# An antibody Fv against a DUF2922 protein

Target, the DUF2922 domain-containing protein of Lacticaseibacillus nasuensis: MQTLQLIFTDTNGGRRVLSLARAEAPDADVIRQAMQAIADTKLFKKDDNVIYATPVAANGVVTETHALYLA

Starting Fv, heavy chain (HC) and light chain (LC): VH: QVQLQQSGAEVKKPGESLKISCEASGYDLTNLRIGWVRQMPGKGLEWMGIIYIGDGDTRYSPPFQGQVTITADRSITTAYLEWSSLKASDTAMYYCARMPPDGGHGDSDPWGQGTLVTVSS VL: DIQMTQSPDSLAVSLGERATINCESSQTLRYLGGLVNALAWYQQKPGQPPKLLISWATLRASGVPDRFSGSGSGTSFTLTISSLQAEDVAVYYCQQFLSYPYTFGQGTRLEIK

Backbone model:
């Protein structure tokens, strides 16, 4: 299962990670534009801190398990 | 800042080939995608397909798959729309535009000025 | 493919009044867990290319007057012109850009009553 990690900086300089399971991401440019759109809304706040304020990165994460022993 | 300049109007006969162009200028060349849109006389907008200038990856809307060819020349940041054999039903205005839309630029997201293609006996 | 249906096909609105155009998609346009929706609105005047008004359902493009606003989520979206001006006479299109093909609605013709 693929997990998409979207990394932002909040307005206080804190690192914020939004993880989305089973994301169908088209391409990097679309993800970038969408992250910028999220930031531009300024709707995701805690107090006066905009959480998703500045896009930093987007990562696709795949976890593989290789069984070395089964009982 | 980005501008899309299309080639001029064309008058053709059925069965002839045609290649029209859309040249991008003033653009950061990273991640440029150009979509083609048909507008038949008096009709709405139809999305035809899209090309990534960087590697030529191309996707078509099903009605246009196999009916036209979209290509690019990365060295001059130009996308092309090509017919091997025009039909009268290909008479339309053809636009190119950067896609997906991105409203964060100073001007509206750029569209070319359009290329009128007329196919008649 | 995601089908886009606009309503009405045409409408006439008096100067200074509110105009409302609806767009429905056959599938959800929610992207990134619903934080945004991949929907754009365009204005097209006779003899001109389309002009982007709204991206991501709600974000007004640079230079677009404040009287234009977009709302909605999921499968139902609305373009609102709060106080119609003479220069707003045009055909309006919605477009989804969630997945290829990036389909357009059939268009809505807006006229002065």
């Amino acid at each position: 299962m693929q997990t998409l990690q979207l990394i932002f900086t909040d307005t206080n300089g804190g690192r914020r990670v939004l993880s989305l399971a089973r994301a169908e991401a088209p391409d990097a440019d679309v993800i970038r534009q969408a992250m910028q759109a999220i930031a531009d809304t300024k709707l995701f706040k805690k107090d006066d801190n905009v959480i998703y304020a500045t896009p930093v990165a987007a990562n696709g994460v795949v976890t593989e398990t290789h069984a070395l022993y089964l009982a | 800042q980005v501008q899309l300049q299309q080639s001029g109007a064309e008058v053709k006969k059925p069965g002839e080939s045609l290649k029209i162009s859309c040249e991008a200028s003033g653009y950061d060349l990273t991640n440029l995608r150009i979509g083609w849109v048909r507008q038949m006389p008096g009709k709405g907008l139809e999305w035809m397909g899209i090309i990534y200038i960087g590697d030529g990856d191309t996707r078509y809307s099903p009605p246009f798959q196999g009916q036209v060819t979209i290509t690019a020349d990365r060295s001059i940041t130009t996308a092309y729309l090509e017919w091997s054999s025009l039909k009268a039903s290909d008479t339309a205005m053809y636009y190119c535009a950067r896609m997906p839309p991105d409203g964060g630029h100073g001007d509206s997201d750029p569209w070319g000025q359009g290329t009128l293609v007329t196919v008649s006996s | 493919d995601i089908q886009m249906t606009q309503s009405p096909d045409s409408l006439a609105v008096s100067l200074g009044e509110r105009a409302t155009i609806n767009c429905e998609s056959s599938q959800t346009l929610r992207y990134l867990g619903g934080l945004v929706n991949a929907l754009a609105w365009y204005q097209q005047k006779p003899g001109q290319p389309p002009k982007l008004l709204i991206s991501w359902a709600t974000l007004r493009a640079s230079g677009v007057p404040d009287r234009f606003s977009g709302s909605g989520s999921g499968t139902s979206f609305t373009l609102t012109i709060s106080s119609l001006q003479a220069e707003d006479v045009a055909v309006y299109y919605c477009q989804q850009f969630l997945s290829y093909p990036y389909t357009f609605g059939q268009g809505t013709r807006l006229e002065i009553k």

Numbering is sequential along each chain, and residues without HC or LC belong to the target. All structures and binding outcomes here are computed predictions, not measurements.

The site centres on a helix spanning A28 to T41, with acidic D27 and D29 at one end. Beside it, strand residues L6, L18 and L20 form a hydrophobic surface with A34, I38 and loop residue F44. The HC meets the acidic end, and the LC covers the hydrophobic surface. Each mutant is compared with the reference, the best design so far, and its mutations carry forward only if it scores higher.

## HC 31 and LC 31 along the helix

How does a mutant with HC N31S, LC G33F and LC T58S fare?

Result: It scores below the reference. Beforehand, HC N31 rests on D29, LC G33 grazes L20, and LC T58 has no stable contact. The mutant cannot be placed reliably on the target, so the cause stays open.

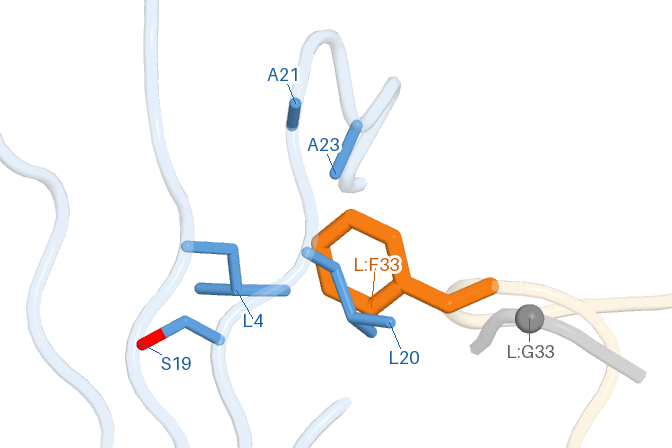
LC G33F overlaid on the reference pose near S19, L20 and A21, with the old side chain gray, the new one orange and target residues blue. These views use one predicted model apiece and draw its polar contacts as dashes; the text follows the consensus of the predictions, so the two can differ.

What follows from HC N31Y, HC H105K and LC Y31F?

Result: The mutant scores about level with the reference. HC Y31 keeps D29 and adds A28, while LC F31 keeps V30 and A34 and adds P26. HC 105 engages nothing steadily in either form. The extra contacts bring no clear gain.

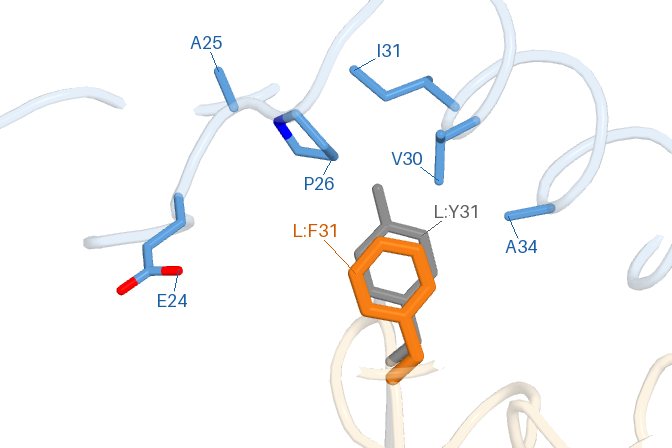
LC Y31F beside P26, V30 and A34.

What if LC Y31F comes with HC N31L and HC P101H?

Result: This mutant is inferior by the score. The mutations alter contacts with D29, V30 and A34 and replace a proline that skims Q33. No dependable pose shows which matters.

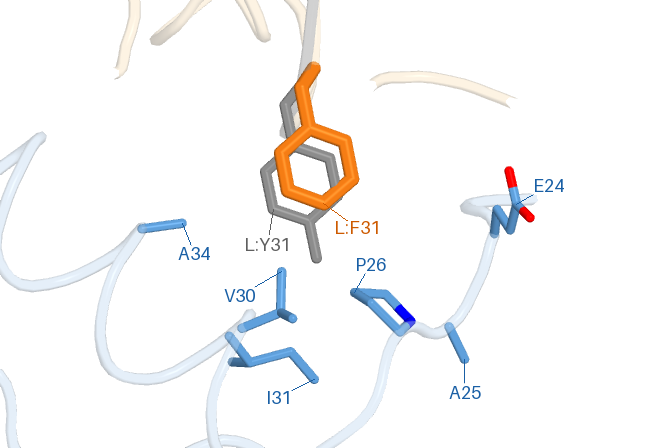
LC Y31F with P26, V30, I31 and A34.

How do HC Y52R, HC P101H and LC Y31F compare?

Result: The score is essentially unchanged. HC R52 forms a salt bridge with D27 where tyrosine had no steady partner, HC H101 hydrogen-bonds to Q33, and LC F31 retains V30 and A34. HC D102 also gains a hydrogen bond to Q33 but approaches the like-charged D29, and LC W56 loses its packing on Q33. Gains and costs may cancel.

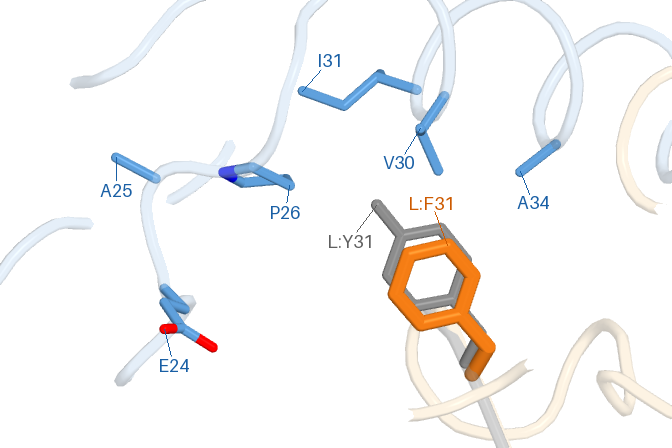
LC Y31F near E24, P26, V30 and A34.

## The LC loops and the hydrophobic surface

What is the effect of HC P101H, LC L35Y and LC L98N?

Result: The mutant scores far below the reference. LC L35 originally lies against L18, I38 and F44, whereas HC P101 and LC L98 make little or no contact. Blaming the tyrosine is tempting, but the new pose is uncertain, and the other mutations could disturb loop shape.

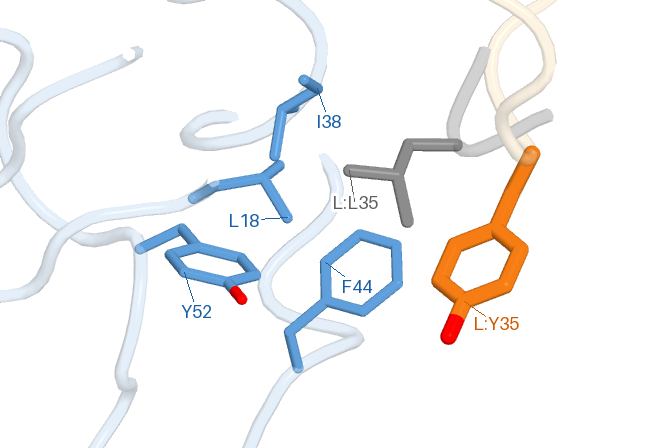
LC L35Y overlaid on the reference pose near L18, I38 and F44.

Where do LC Y31F, LC L35F and LC W56Y leave the design?

Result: Below the reference. All three positions touch the target, with LC W56 covering Q33, A34 and A37. Tyrosine may cover that stretch less well, or the phenylalanines may fit differently, but there is no trustworthy model to check.

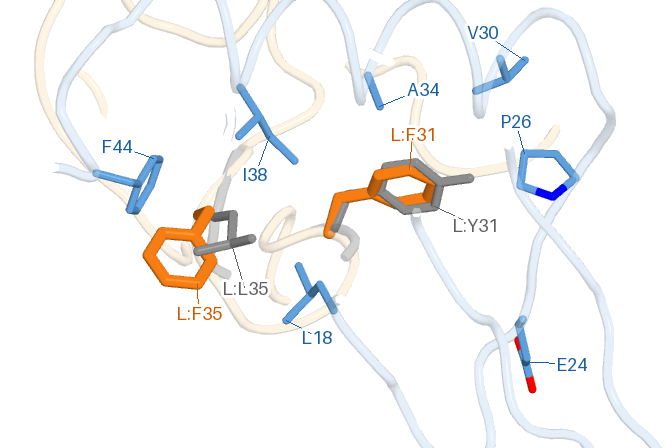
LC L35F and LC Y31F overlaid on the reference pose near L18, V30, A34 and I38.

How does the design respond to LC Y31K, LC L59V and LC Y102M?

Result: It is greatly inferior by the score, and its placement is unresolved. Lysine puts a charge where a ring met nonpolar V30 and A34, and valine shortens the side chain that reached A37, D40 and T41. Either could be costly. LC Y102 has no steady contact to lose.

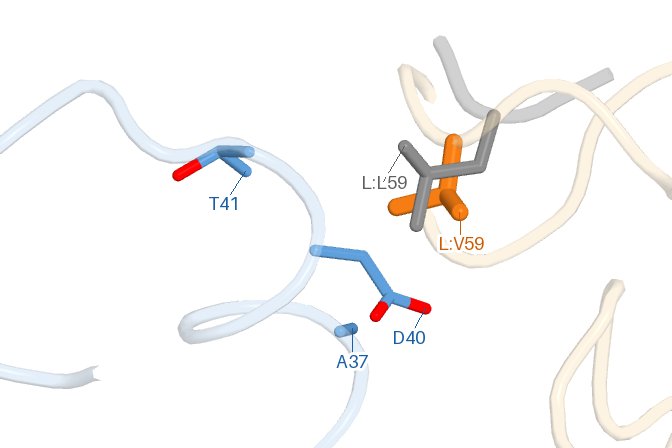
LC L59V beside A37, D40 and T41.

What happens with HC N31R, LC V36I and LC Y100D?

Result: The mutant scores below the reference. Arginine near D29 looks complementary, but no reliable pose supports a salt bridge. LC V36 already sits against A37 and I38, so isoleucine might crowd them. Any effect of losing LC Y100, which lacks a stable contact, may be indirect.

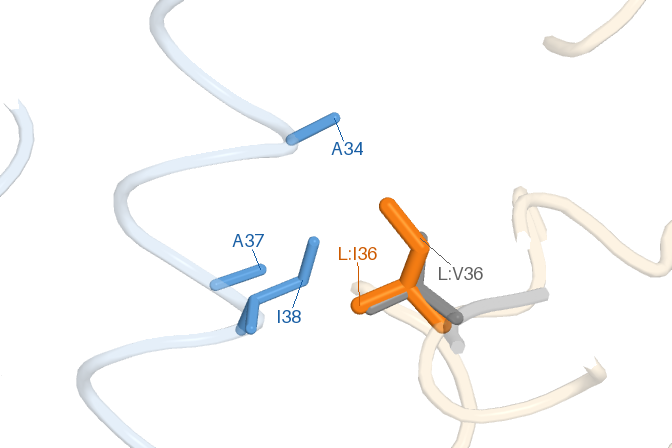
LC V36I overlaid on the reference pose near A34, A37 and I38.

How do HC P100S, LC L32F and LC L59I score?

Result: Far below the reference, where LC L32 nestles among L6, L20 and A34, LC L59 meets the helix's far end, and HC P100 brushes V30 and Q33. A bulkier ring, altered branching or a looser CDR-H3 might each hurt, though the new contacts are unknown.

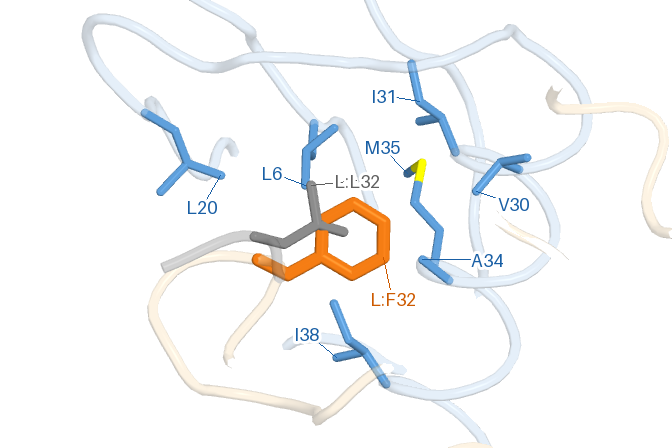
LC L32F overlaid on the reference pose near L6, L20 and A34.

What comes of HC H105K, LC G33E and LC L35Y?

Result: This mutant scores above the reference and replaces it. Where glycine only grazed L20, LC E33 lies against it and hydrogen-bonds to the backbone of A21. LC Y35 keeps leucine's contacts with L18, I38 and F44, and HC 105 still has no steady partner. The strand contact is a plausible source of the gain, though it is not isolated. Tyrosine can evidently fit at LC 35, despite its earlier appearance in a low-scoring mutant.

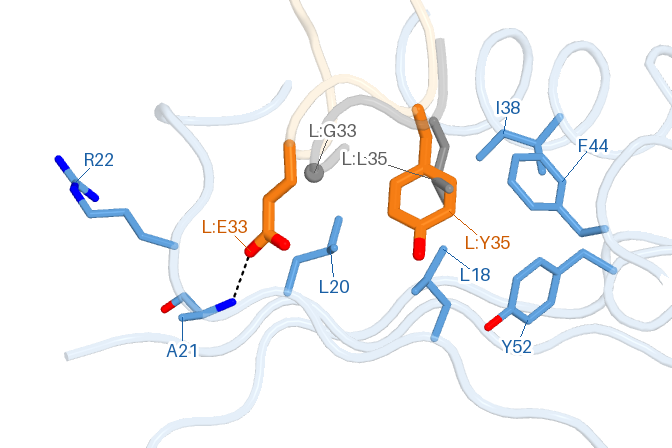
LC L35Y and LC G33E with L18, L20, A21, I38 and F44.

## CDR-H3 and CDR-L1 around the helix

How does a mutant carrying HC P100N, HC D102A and LC Y35L do?

Result: By the score, it is inferior. It trims the HC D102 side chain that met Q33, removes a proline and restores leucine against L18, I38 and F44. With no credible pose, these effects cannot be separated.

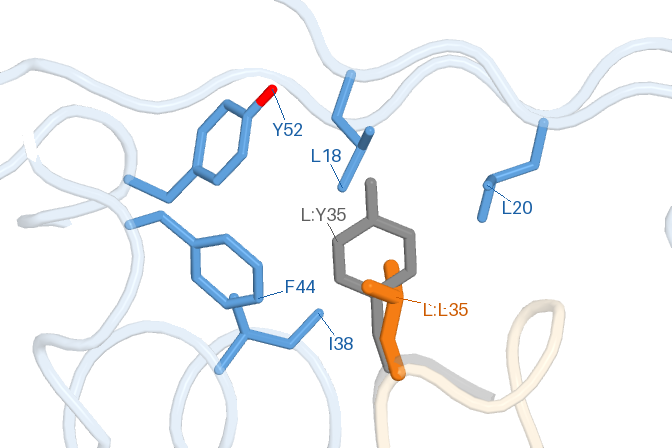
LC Y35L beside L18, I38 and F44.

And if LC Y35L is combined with HC P100F and LC Y31F?

Result: The mutant scores below the reference and cannot be positioned with confidence. A large ring replaces the proline next to V30 and Q33. This mutant and the previous one both lose HC P100 and LC Y35, suggesting that at least one is useful.

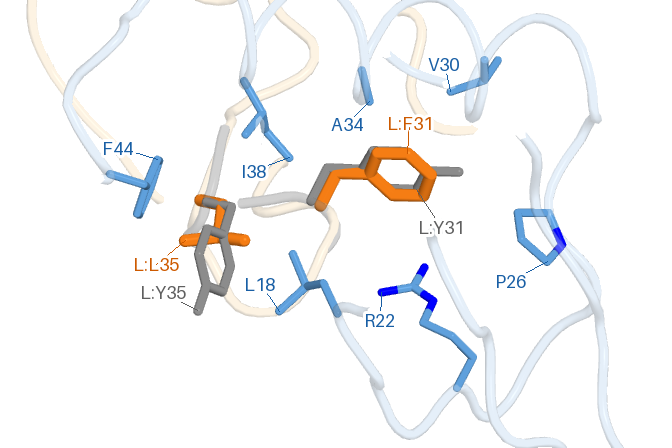
LC Y31F and LC Y35L near L18, V30, A34 and I38.

What do HC P100L, LC Y31V and LC W56N produce?

Result: A score far below the reference. Smaller side chains replace the rings covering V30, Q33, A34 and A37. Lost helix coverage is a reasonable inference, but the proline changes too, and the resulting geometry is unclear.

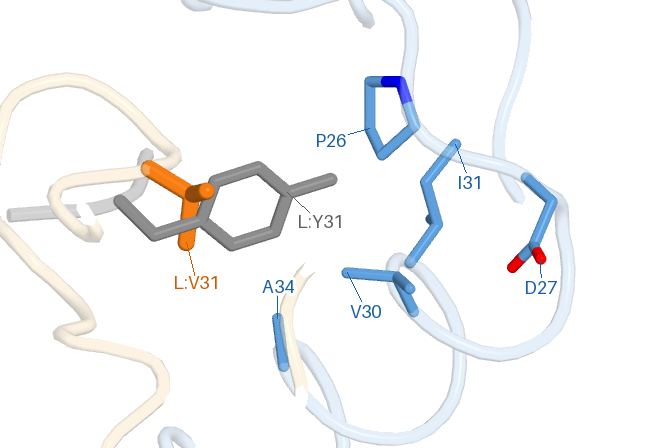
LC Y31V beside P26, V30 and A34.

How do HC Y52R, HC P101H and LC Y31F fare on the present reference?

Result: The mutant is superior by the score and becomes the reference. HC R52 gains a salt bridge with D27, HC H101 settles against V30 and Q33, and LC F31 holds V30 and A34. HC D102 stops packing against Q33. The same trio was neutral earlier. This time LC W56 keeps Q33 and no new repulsion with D29 appears, which may explain the difference.

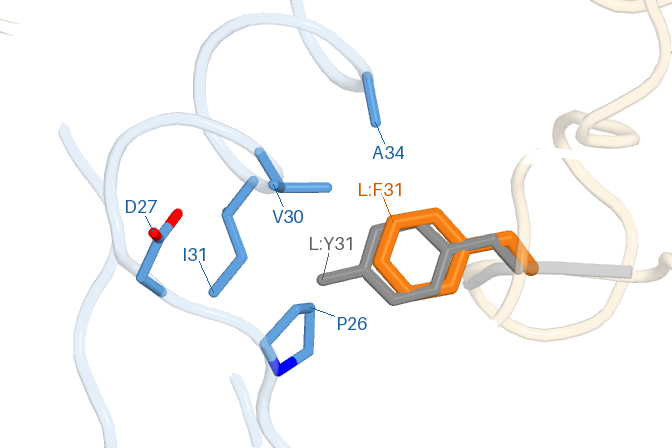
LC Y31F with P26, D27, V30 and A34.

## The acidic end and the strand edge

What is the outcome of HC R52P, HC D102E and LC E33P?

Result: The mutant scores far below the reference. Prolines remove the side chains that bond to D27 and the A21 backbone, and may distort both loops. Glutamate also lengthens HC D102, which hydrogen-bonds to Q33 in the reference. No firm pose confirms these explanations.

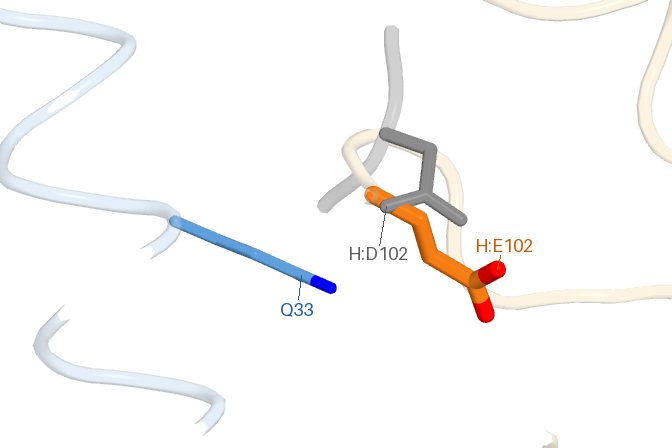
HC D102E overlaid on the reference pose beside Q33.

How do LC L32N, LC E33F and LC W56V compare?

Result: They are much inferior by the score, with no reliable placement. Asparagine brings polarity where leucine met L20 and A34, phenylalanine's side chain cannot hydrogen-bond to A21, and valine offers the helix less surface than tryptophan. Any of these could contribute.

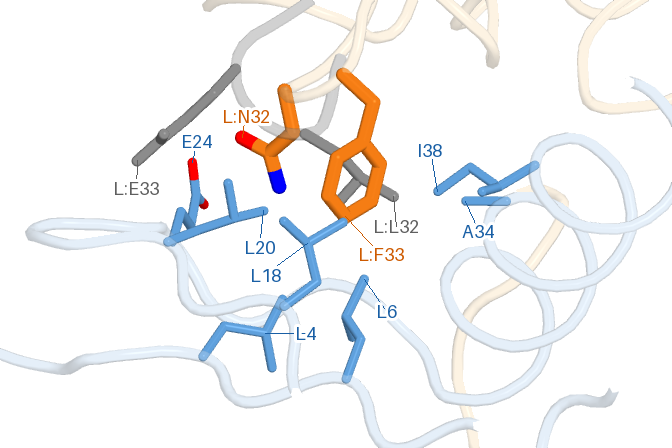
LC L32N and LC E33F near L6, L18, L20 and A34.

What happens with HC R52Y, LC E33G and LC L98S?

Result: The mutant scores below the reference. HC Y52 loses the D27 salt bridge, and LC G33 loses the A21 hydrogen bond and merely skims L20. LC 98 has no stable contact either way. This supports the joint value of HC R52 and LC E33 without ranking them.

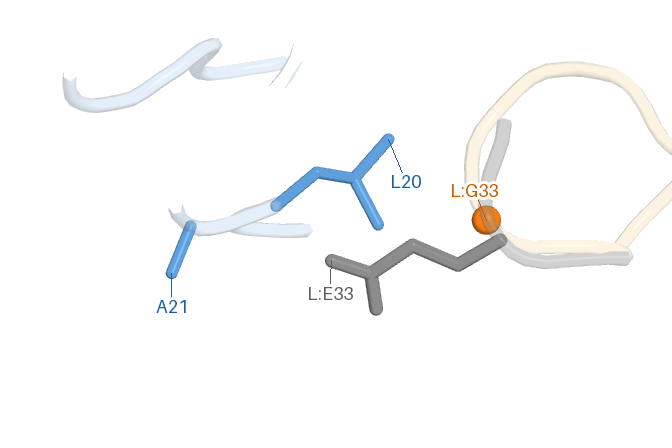
LC E33G beside L20 and A21.

Where do HC N31L, HC G54S and HC M99F place the design?

Result: It scores above the reference, and all three mutations carry forward. HC L31 rests on D29 as asparagine did, while HC 54 and HC 99 still lack steady contacts. Elsewhere, HC R98 gains a salt bridge with D29, though it nears the like-charged R32. HC P100 closes onto V30, and LC L32 loses A34. A shift in CDR-H3 may underlie the gain, but no single mutation can be credited.

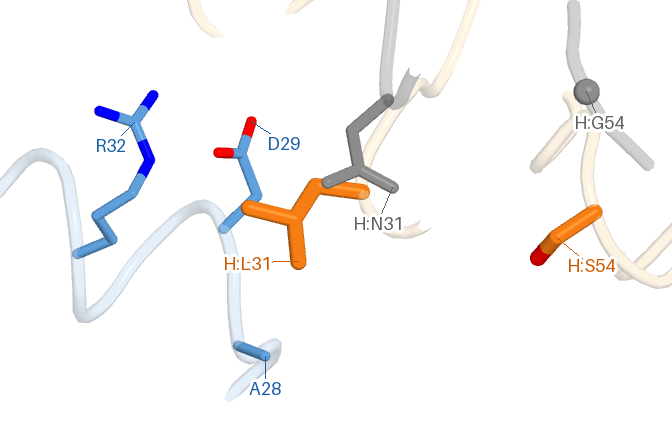
HC N31L and HC G54S with A28, D29 and R32.

## The whole interface

That mutant is the best design overall: VH: QVQLQQSGAEVKKPGESLKISCEASGYDLTLLRIGWVRQMPGKGLEWMGIIRISDGDTRYSPPFQGQVTITADRSITTAYLEWSSLKASDTAMYYCARFPHDGGKGDSDPWGQGTLVTVSS VL: DIQMTQSPDSLAVSLGERATINCESSQTLRFLEGYVNALAWYQQKPGQPPKLLISWATLRASGVPDRFSGSGSGTSFTLTISSLQAEDVAVYYCQQFLSYPYTFGQGTRLEIK

It carries HC N31L, Y52R, G54S, M99F, P101H and H105K, plus LC Y31F, G33E and L35Y. It scores far above the starting design, and its predicted interface is moderately confident.

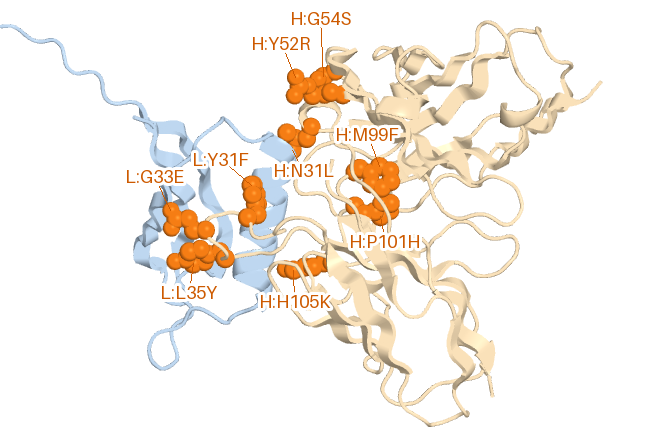
The final complex, with the target pale blue, the binder pale orange and side chains that differ from the start as orange spheres.

At the acidic end, the predictions favor arginines: HC R33 and HC R52 pair with D27, and HC R98 with D29. Nearby, acidic HC D102 pairs with R32, while HC P100 touches V30 and hydrogen-bonds through its backbone to Q33.

Along the helix, they favor aromatic and hydrophobic cover: LC F31 on V30, I31 and A34, LC W56 on Q33, A34 and A37, and LC L59 on A37 and D40. Toward the strands, they favor LC Y35 against L18, I38 and F44, LC L32 on L20, and LC E33 reaching the A21 backbone.

The predictions argue against small or polar replacements at LC 31 and LC 56, giving up the bonds to D27 and A21, and replacing HC P100, LC L32 or LC L59. Each caution rests on combined mutations, whose effects can change with the surrounding sequence.